The binder covers a patch of helices, loops and a strand where phenylalanines lie among mostly acidic side chains. This surface belongs to a Bacteroidota protein, the Activator of Hsp90 ATPase homologue 1/2-like C-terminal domain-containing protein.

Target sequence: MTNNIGLTKDAGWQFGVRKTLPMKLETLWETFFSDRGLPYWNEGIDEDFSTFKEYSHIRTKWRHKDFTEDANLQIRFIPSKNKDKTTISFHVDKLKNESQREVAGKYWSKVIEDLKLLLET

Starting minibinder, 73 residues: EPTAADFAADQLIRIIARLLRKMGYEKEGDEFFETWMPLVPKIGRERIDEFEKLAKILKKEYKKYKKRQKKQQ

Here is the predicted structure of the unmutated complex.
Amino acid sequence: MTNNIGLTKDAGWQFGVRKTLPMKLETLWETFFSDRGLPYWNEGIDEDFSTFKEYSHIRTKWRHKDFTEDANLQIRFIPSKNKDKTTISFHVDKLKNESQREVAGKYWSKVIEDLKLLLET
Amino acid sequence: EPTAADFAADQLIRIIARLLRKMGYEKEGDEFFETWMPLVPKIGRERIDEFEKLAKILKKEYKKYKKRQKKQQ
């Protein structure tokens, strides 16, 4: 029996993953939402975003190919105090169980690593 | 080539149209979408900023609308 790690009282199974990259907010945001960045993260994303705040964050639904129902996705961009670095943060909730949490965690961790490689070139 | 500004304009147009439709202004929502979506490549920074302000206003109006609908149930 596995503990329900990552549960909150109102969100069900969830996780977050983040990475701080050595670039300004504008550079990261503008690459992420361009045709160069979109293929790295756009699969399974509901194109009708519920929230879009430029240079800050988005909220939408996302479904992994192995899921039968949508999860909630938030992507947030957090500039450092000196603005020379930016943290990109992925938060997913409404996952149905620990197995989905692990699948989603591995998925978004890979997206971050692939984006890091794109952005370093 | 699609830019982050084009993406922002696209999303803000979708949000505005959807909020209008959900508040019962379906014709106005459809007209807004049909007017602005084809112009996304030509929408400048000033217009994007205006759409962000409009979306914020409509979100507040939608909260009021939902409150009224709940009372009329």
């Amino acid at each position: 029996m596995t503990n329900n790690i990552g549960l909150t009282k109102d969100a069900g199974w969830q996780f977050g993953v983040r990475k701080t990259l050595p670039m300004k907010l504008e550079t990261l945001w503008e690459t992420f939402f361009s045709d160069r960045g979109l293929p790295y993260w756009n699969e399974g994303i509901d194109e009708d975003f519920s929230t879009f705040k430029e240079y800050s964050h988005i909220r939408t639904k996302w479904r992994h190919k192995d899921f039968t129902e949508d999860a909630n996705l938030q992507i947030r961009f957090i500039p450092s105090k000196n603005k020379d670095k930016t943290t990109i943060s992925f938060h997913v909730d409404k996952l149905k169980n620990e197995s989905q949490r692990e699948v989603a965690g591995k998925y978004w961790s890979k997206v971050i690593e692939d984006l890091k490689l794109l952005l370093e070139t | 080539e699609p830019t982050a500004a084009d993406f922002a304009a696209d999303q803000l147009i979708r949000i505005i149209a959807r909020l209008l439709r959900k508040m019962g202004y379906e014709k106005e929502g459809d007209e807004f979408f049909e007017t602005w979506m084809p112009l996304v490549p030509k929408i400048g920074r000033e217009r994007i900023d205006e759409f962000e302000k409009l979306a914020k206003i409509l979100k507040k109006e939608y909260k009021k609308y939902k409150k009224r609908q709940k009372k009329q149930q």

All structures and binding effects here are computed, not measured. Each candidate is made from and compared with the reference, the best design so far.

What do A4I in binder helix 1 and R45K in helix 3 do?

Prediction: The candidate ranks far lower and is dropped. Ile4 rests against target Glu30 and Phe33 as alanine does, and Lys45 keeps the salt bridge to target Glu54. Binder Lys59 gains a hydrogen bond to target Thr51, but binder Phe7 loses its packing against target Leu38, perhaps because the bulkier isoleucine shifts helix 1.

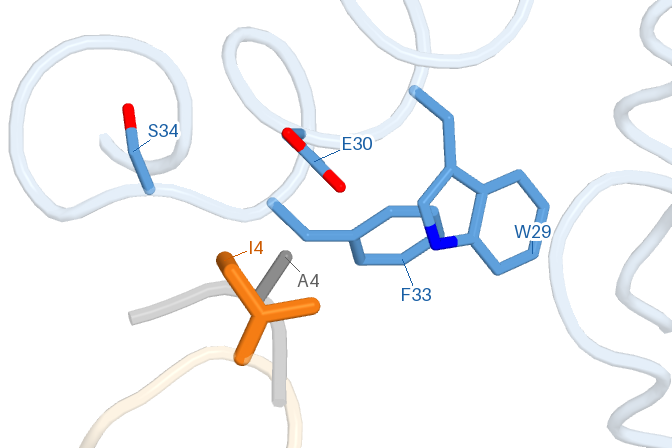
A4I beside target Trp29, Glu30, Phe33 and Ser34, with the old side chain gray, the new orange and target residues blue. Here and below, any dashes link polar atoms that lie close in one sampled model; the description keeps to bonds found in a majority of the models.

How do E1K at the N-terminus and R14Y in helix 1 fare?

Prediction: They are computed to be highly unfavorable, and the binder cannot be placed reliably. Lysine removes a like-charge pairing with target Asp35, but tyrosine cannot make Arg14's salt bridges to target Glu47 and Asp48, plausibly a serious loss.

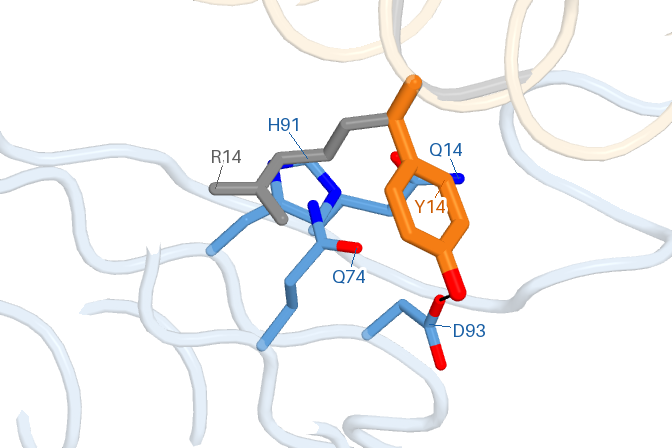
R14Y with target Gln14, Gln74, His91 and Asp93, the reference overlaid on the candidate's pose.

What follows from R45K with I48M, both in helix 3?

Prediction: The modelled interface deteriorates sharply. This time Lys45 fails to hold target Glu54, which binder residue 48 only grazes before and after. Binder Leu12 also leaves target Phe52. Arginine's longer reach may suit position 45 better.

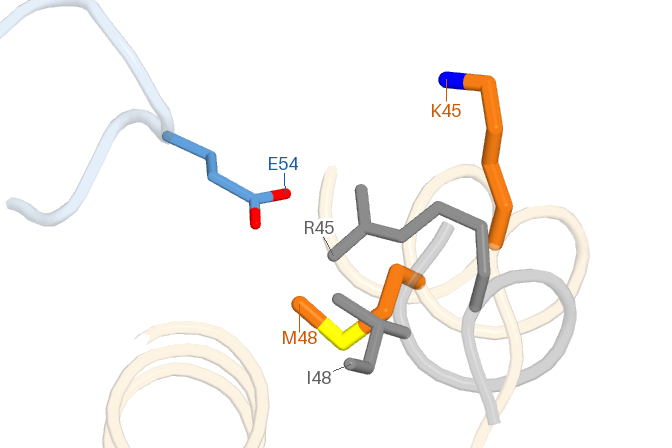
R45K and I48M with target Glu54.

How does R18T in helix 1 combine with R45Y?

Prediction: Predicted affinity decreases greatly, and the binder's position is uncertain. In the reference, Arg18 hydrogen-bonds to the backbone of target Phe49 and Arg45 pairs with target Glu54. Replacing either arginine could be responsible.

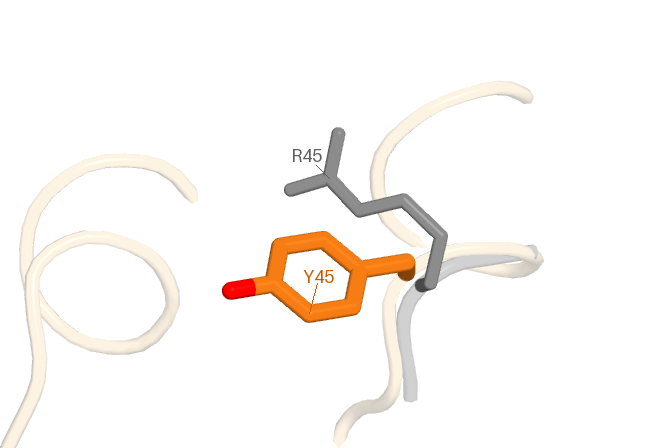
R45Y, with the reference overlaid on the candidate's pose.

What about A8V in helix 1 with K59R in helix 3?

Prediction: The pair is predicted to be very damaging, with no dependable bound arrangement. Ala8 sits against target Phe52, whereas Lys59 only brushes target Ser50 and Thr51. Crowding by the branched valine is one possible cause.

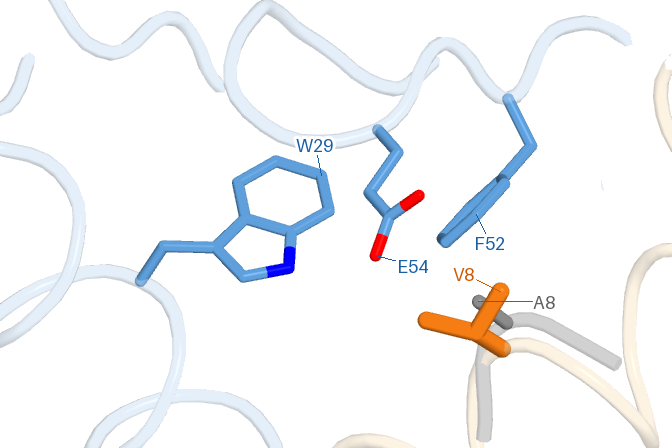
A8V with target Trp29, Phe52 and Glu54.

How does the design respond to R45L and E52D in helix 3?

Prediction: It ranks much lower. Binder residues 49 and 52 no longer hold negative charges near target Glu54, but leucine cannot form Arg45's salt bridge to it. That loss appears to outweigh any relief from repulsion.

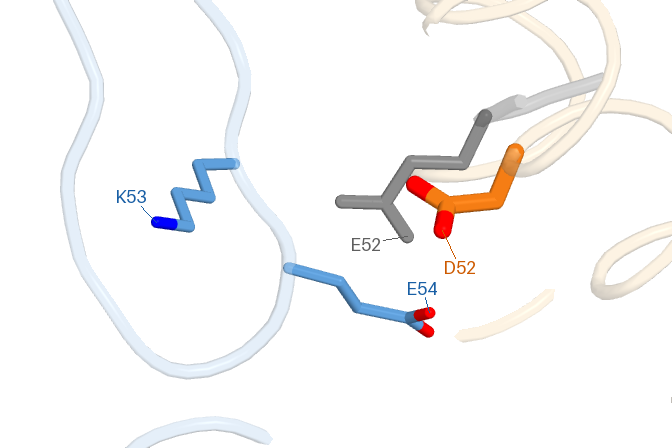
E52D with target Lys53 and Glu54.

What happens with I15Y in helix 1 plus R45Y?

Prediction: The combination is computed to be strongly unfavorable, and its placement is unreliable. Ile15 lies against target Phe52, where tyrosine may be too large, and Tyr45 lacks the charge to pair with target Glu54. The effects cannot be separated.

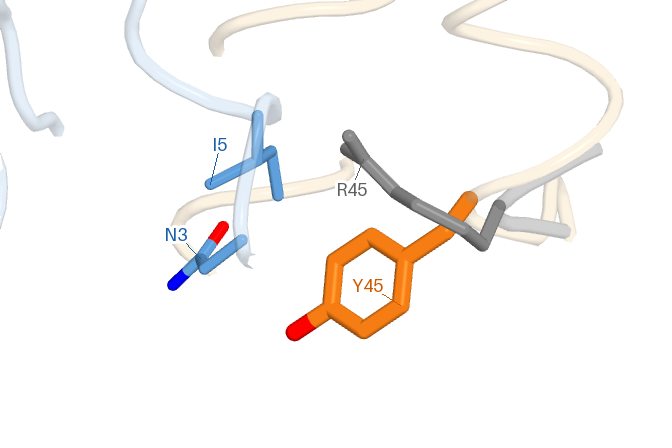
R45Y with target Asn3 and Ile5, the reference overlaid on the candidate's pose.

Where does E1K with L12R, in helix 1, rank?

Prediction: It ranks about level with the starting design, which remains the reference. Lys1 lies against target Asp35 without glutamate's repulsion. Arg12 trades leucine's packing against target Phe52 for a salt bridge to target Glu54. Gains and losses may cancel.

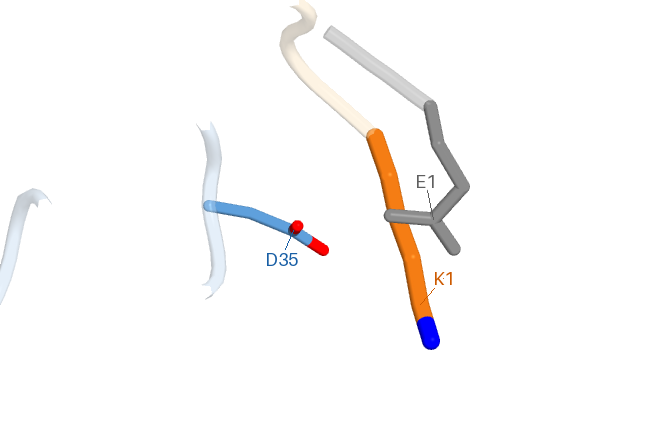
E1K with target Asp35.

What do E1N and P2R do in the N-terminal loop?

Prediction: The modelled interface improves, and both mutations enter the reference. Asn1 removes a negative charge near target Asp35. Where Pro2 simply rests against that aspartate, Arg2 hydrogen-bonds to it through its own backbone. Proline lacks a backbone NH, so gaining one may matter more than arginine's charge.

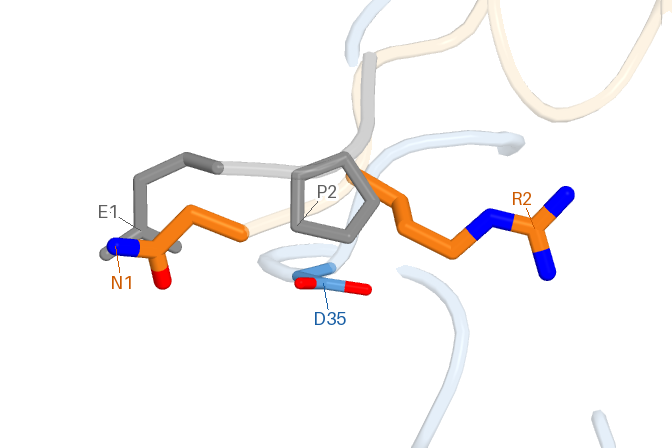
P2R and E1N with target Asp35.

How do Q11L in helix 1 and I48E in helix 3 fare?

Prediction: Predicted affinity decreases steeply, and no trustworthy pose emerges. Gln11 packs against target Phe49 and Phe52 and hydrogen-bonds to the target backbone at Glu47 and Phe49. Leucine's side chain cannot make those bonds, and Glu48 may also repel target Glu54.

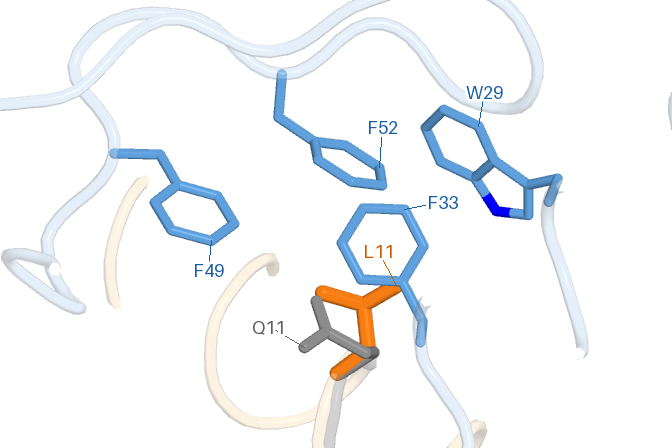
Q11L with target Trp29, Phe33, Phe49 and Phe52, the reference overlaid on the candidate's pose.

What is the effect of F7K in helix 1 with I48V?

Prediction: The candidate ranks lower. Phe7 nestles among target Phe33, Leu38, Phe49 and Phe52, of which lysine retains only Phe33 and Phe49. A charged chain probably suits this hydrophobic cluster poorly. Binder residue 48 still just skims target Glu54.

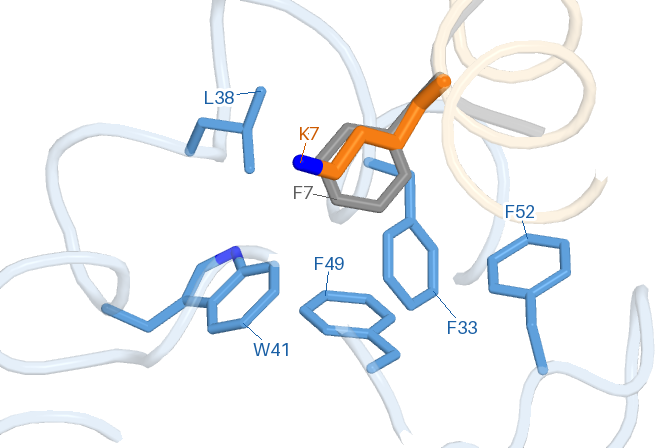
F7K with target Phe33, Leu38, Trp41, Phe49 and Phe52.

What comes of L12F with the loop mutation K42N?

Prediction: Predicted affinity increases, and both are carried forward. Phe12 keeps leucine's contact with target Phe52 and also reaches target Glu54. Binder residue 42 makes no lasting target contact in either form, so the broader aromatic side chain is the likelier contributor, though it is not tested alone.

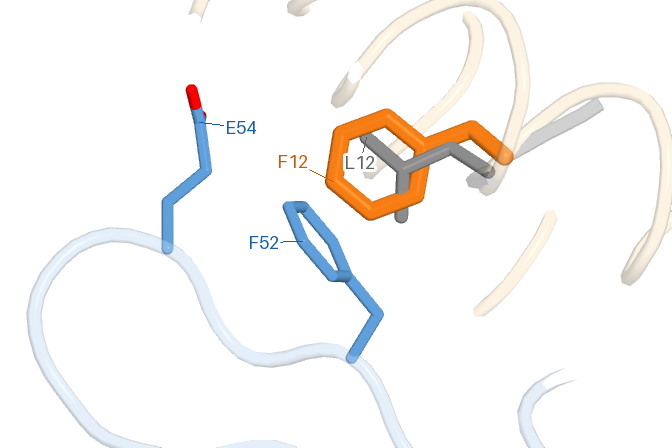
L12F with target Phe52 and Glu54.

How does the design take A4N and R45N?

Prediction: They are predicted to be severely damaging. Asn4 still meets target Glu30 and Phe33, but Asn45 loses the salt bridge to target Glu54, and binder Ala8 loses its packing there. Either the missing charge or a larger, polar residue at position 4 could be costly.

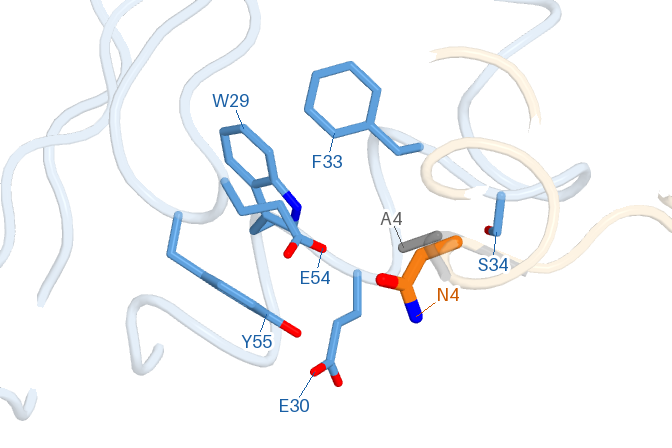
A4N with target Trp29, Glu30, Phe33, Ser34, Glu54 and Tyr55.

What about R18N together with E52R?

Prediction: The pair is predicted to be tolerated, ranking about the same, and the reference stays. Asn18 hydrogen-bonds to target Asp48, replacing arginine's salt bridge there and its bond to the target Phe49 backbone, which binder Gln11 also releases. Arg52 takes over the salt bridge to target Glu54 from binder Arg45, which may compensate.

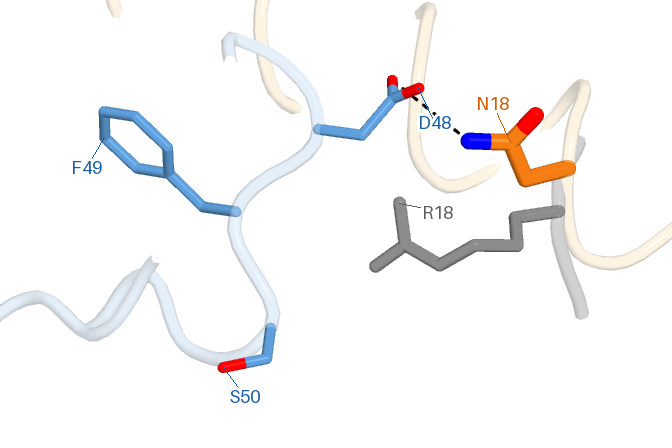
R18N with target Asp48, Phe49 and Ser50.

What do A55V and K56D do in helix 3?

Prediction: They are computed to be favorable and join the reference. Neither original residue engages the target steadily, nor does Val55, but Asp56 forms a salt bridge to target Lys53. Binder Glu52 now pairs with that lysine too, and hydrogen bonds form from binder Glu52 and Lys59 to the target backbone at Glu54 and Ser50, respectively. The charge reversal plausibly draws helix 3 in.

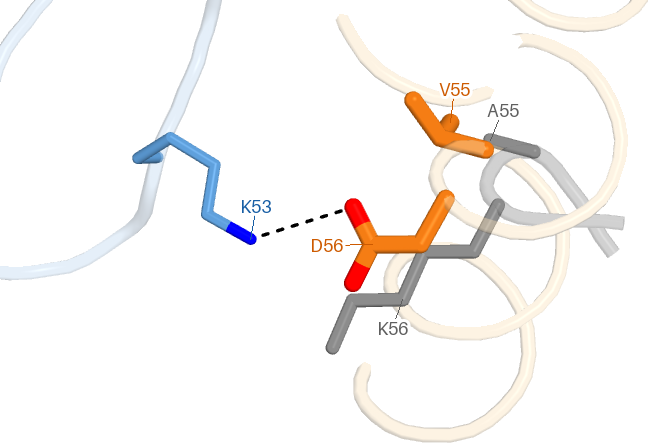
K56D and A55V with target Lys53.

How does a candidate with N1E and D56K compare?

Prediction: It ranks lower, so these reversions are not kept. Glu1, like Asn1, only grazes target Asp35. Lys56 loses the salt bridge to target Lys53, and binder Glu52 loses its new bonds, supporting the inference that position 56 benefits from an acid.

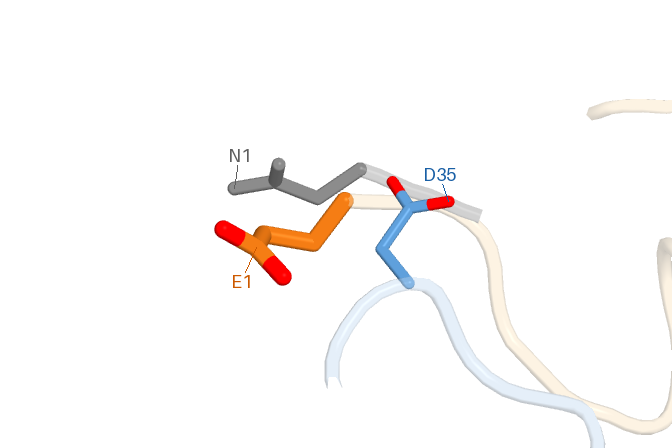
N1E with target Asp35.

What results from Q11Y and I15M in helix 1?

Prediction: The modelled interface deteriorates. Tyr11 keeps glutamine's packing and its bond to the target Phe49 backbone, but not the bond to target Glu47. Binder Arg14 swaps its salt bridge with that glutamate for a bond to its backbone, and binder Phe12 and Arg18 also lose contacts. Binder residue 15 is marginal before and after, so tyrosine's bulk may be the disturbance.

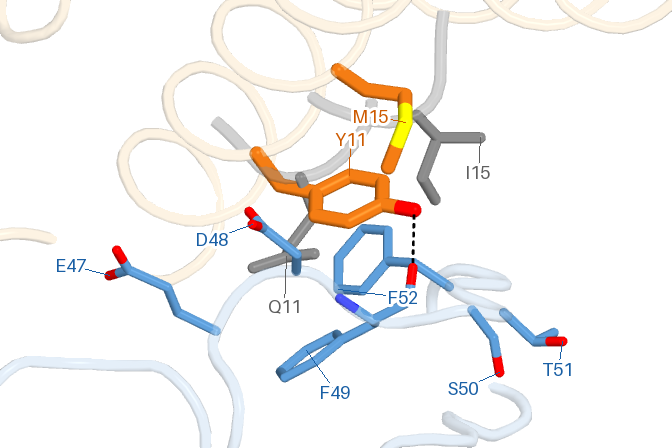
Q11Y and I15M with target Glu47 through Phe52.

The best design carries E1N, P2R, L12F, K42N, A55V and K56D, and ranks far higher than the start: NRTAADFAADQFIRIIARLLRKMGYEKEGDEFFETWMPLVPNIGRERIDEFEKLVDILKKEYKKYKKRQKKQQ

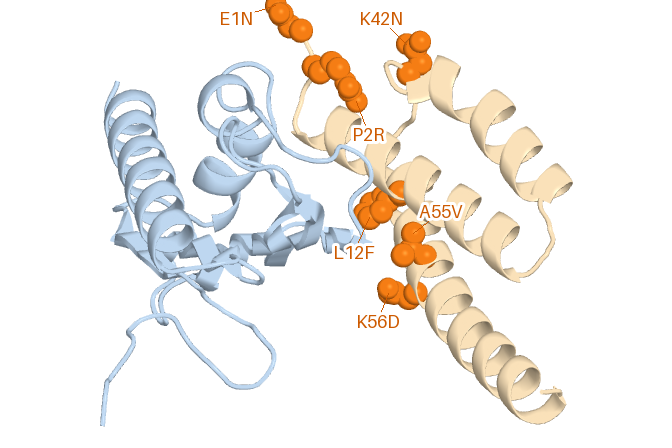
The final complex, with the target pale blue, the binder pale orange and side chains that differ from the start as orange spheres.

The predictions favor a binder whose helix 1 covers target Phe33, Leu38, Phe49 and Phe52, using aromatic Phe7 and Phe12 beside small Ala4 and Ala8. Binder Gln11 and Arg18 supply hydrogen bonds to the target backbone, while binder Arg14 pairs with target Glu47 and Asp48. On helix 3, the predictions favor complementary charges: Arg45 for target Glu54, and Glu52 and Asp56 for target Lys53. Near target Asp35, they favor a non-acidic first residue and a backbone free to hydrogen-bond at position 2.

Because the mutations come in pairs, these individual roles are inferred. The changes to avoid appear to be extra bulk at binder positions 4 and 8, a charge at 7, leucine or tyrosine at 11, a positive charge at 56, loss of binder Arg14, and leaving target Glu54 without an arginine partner.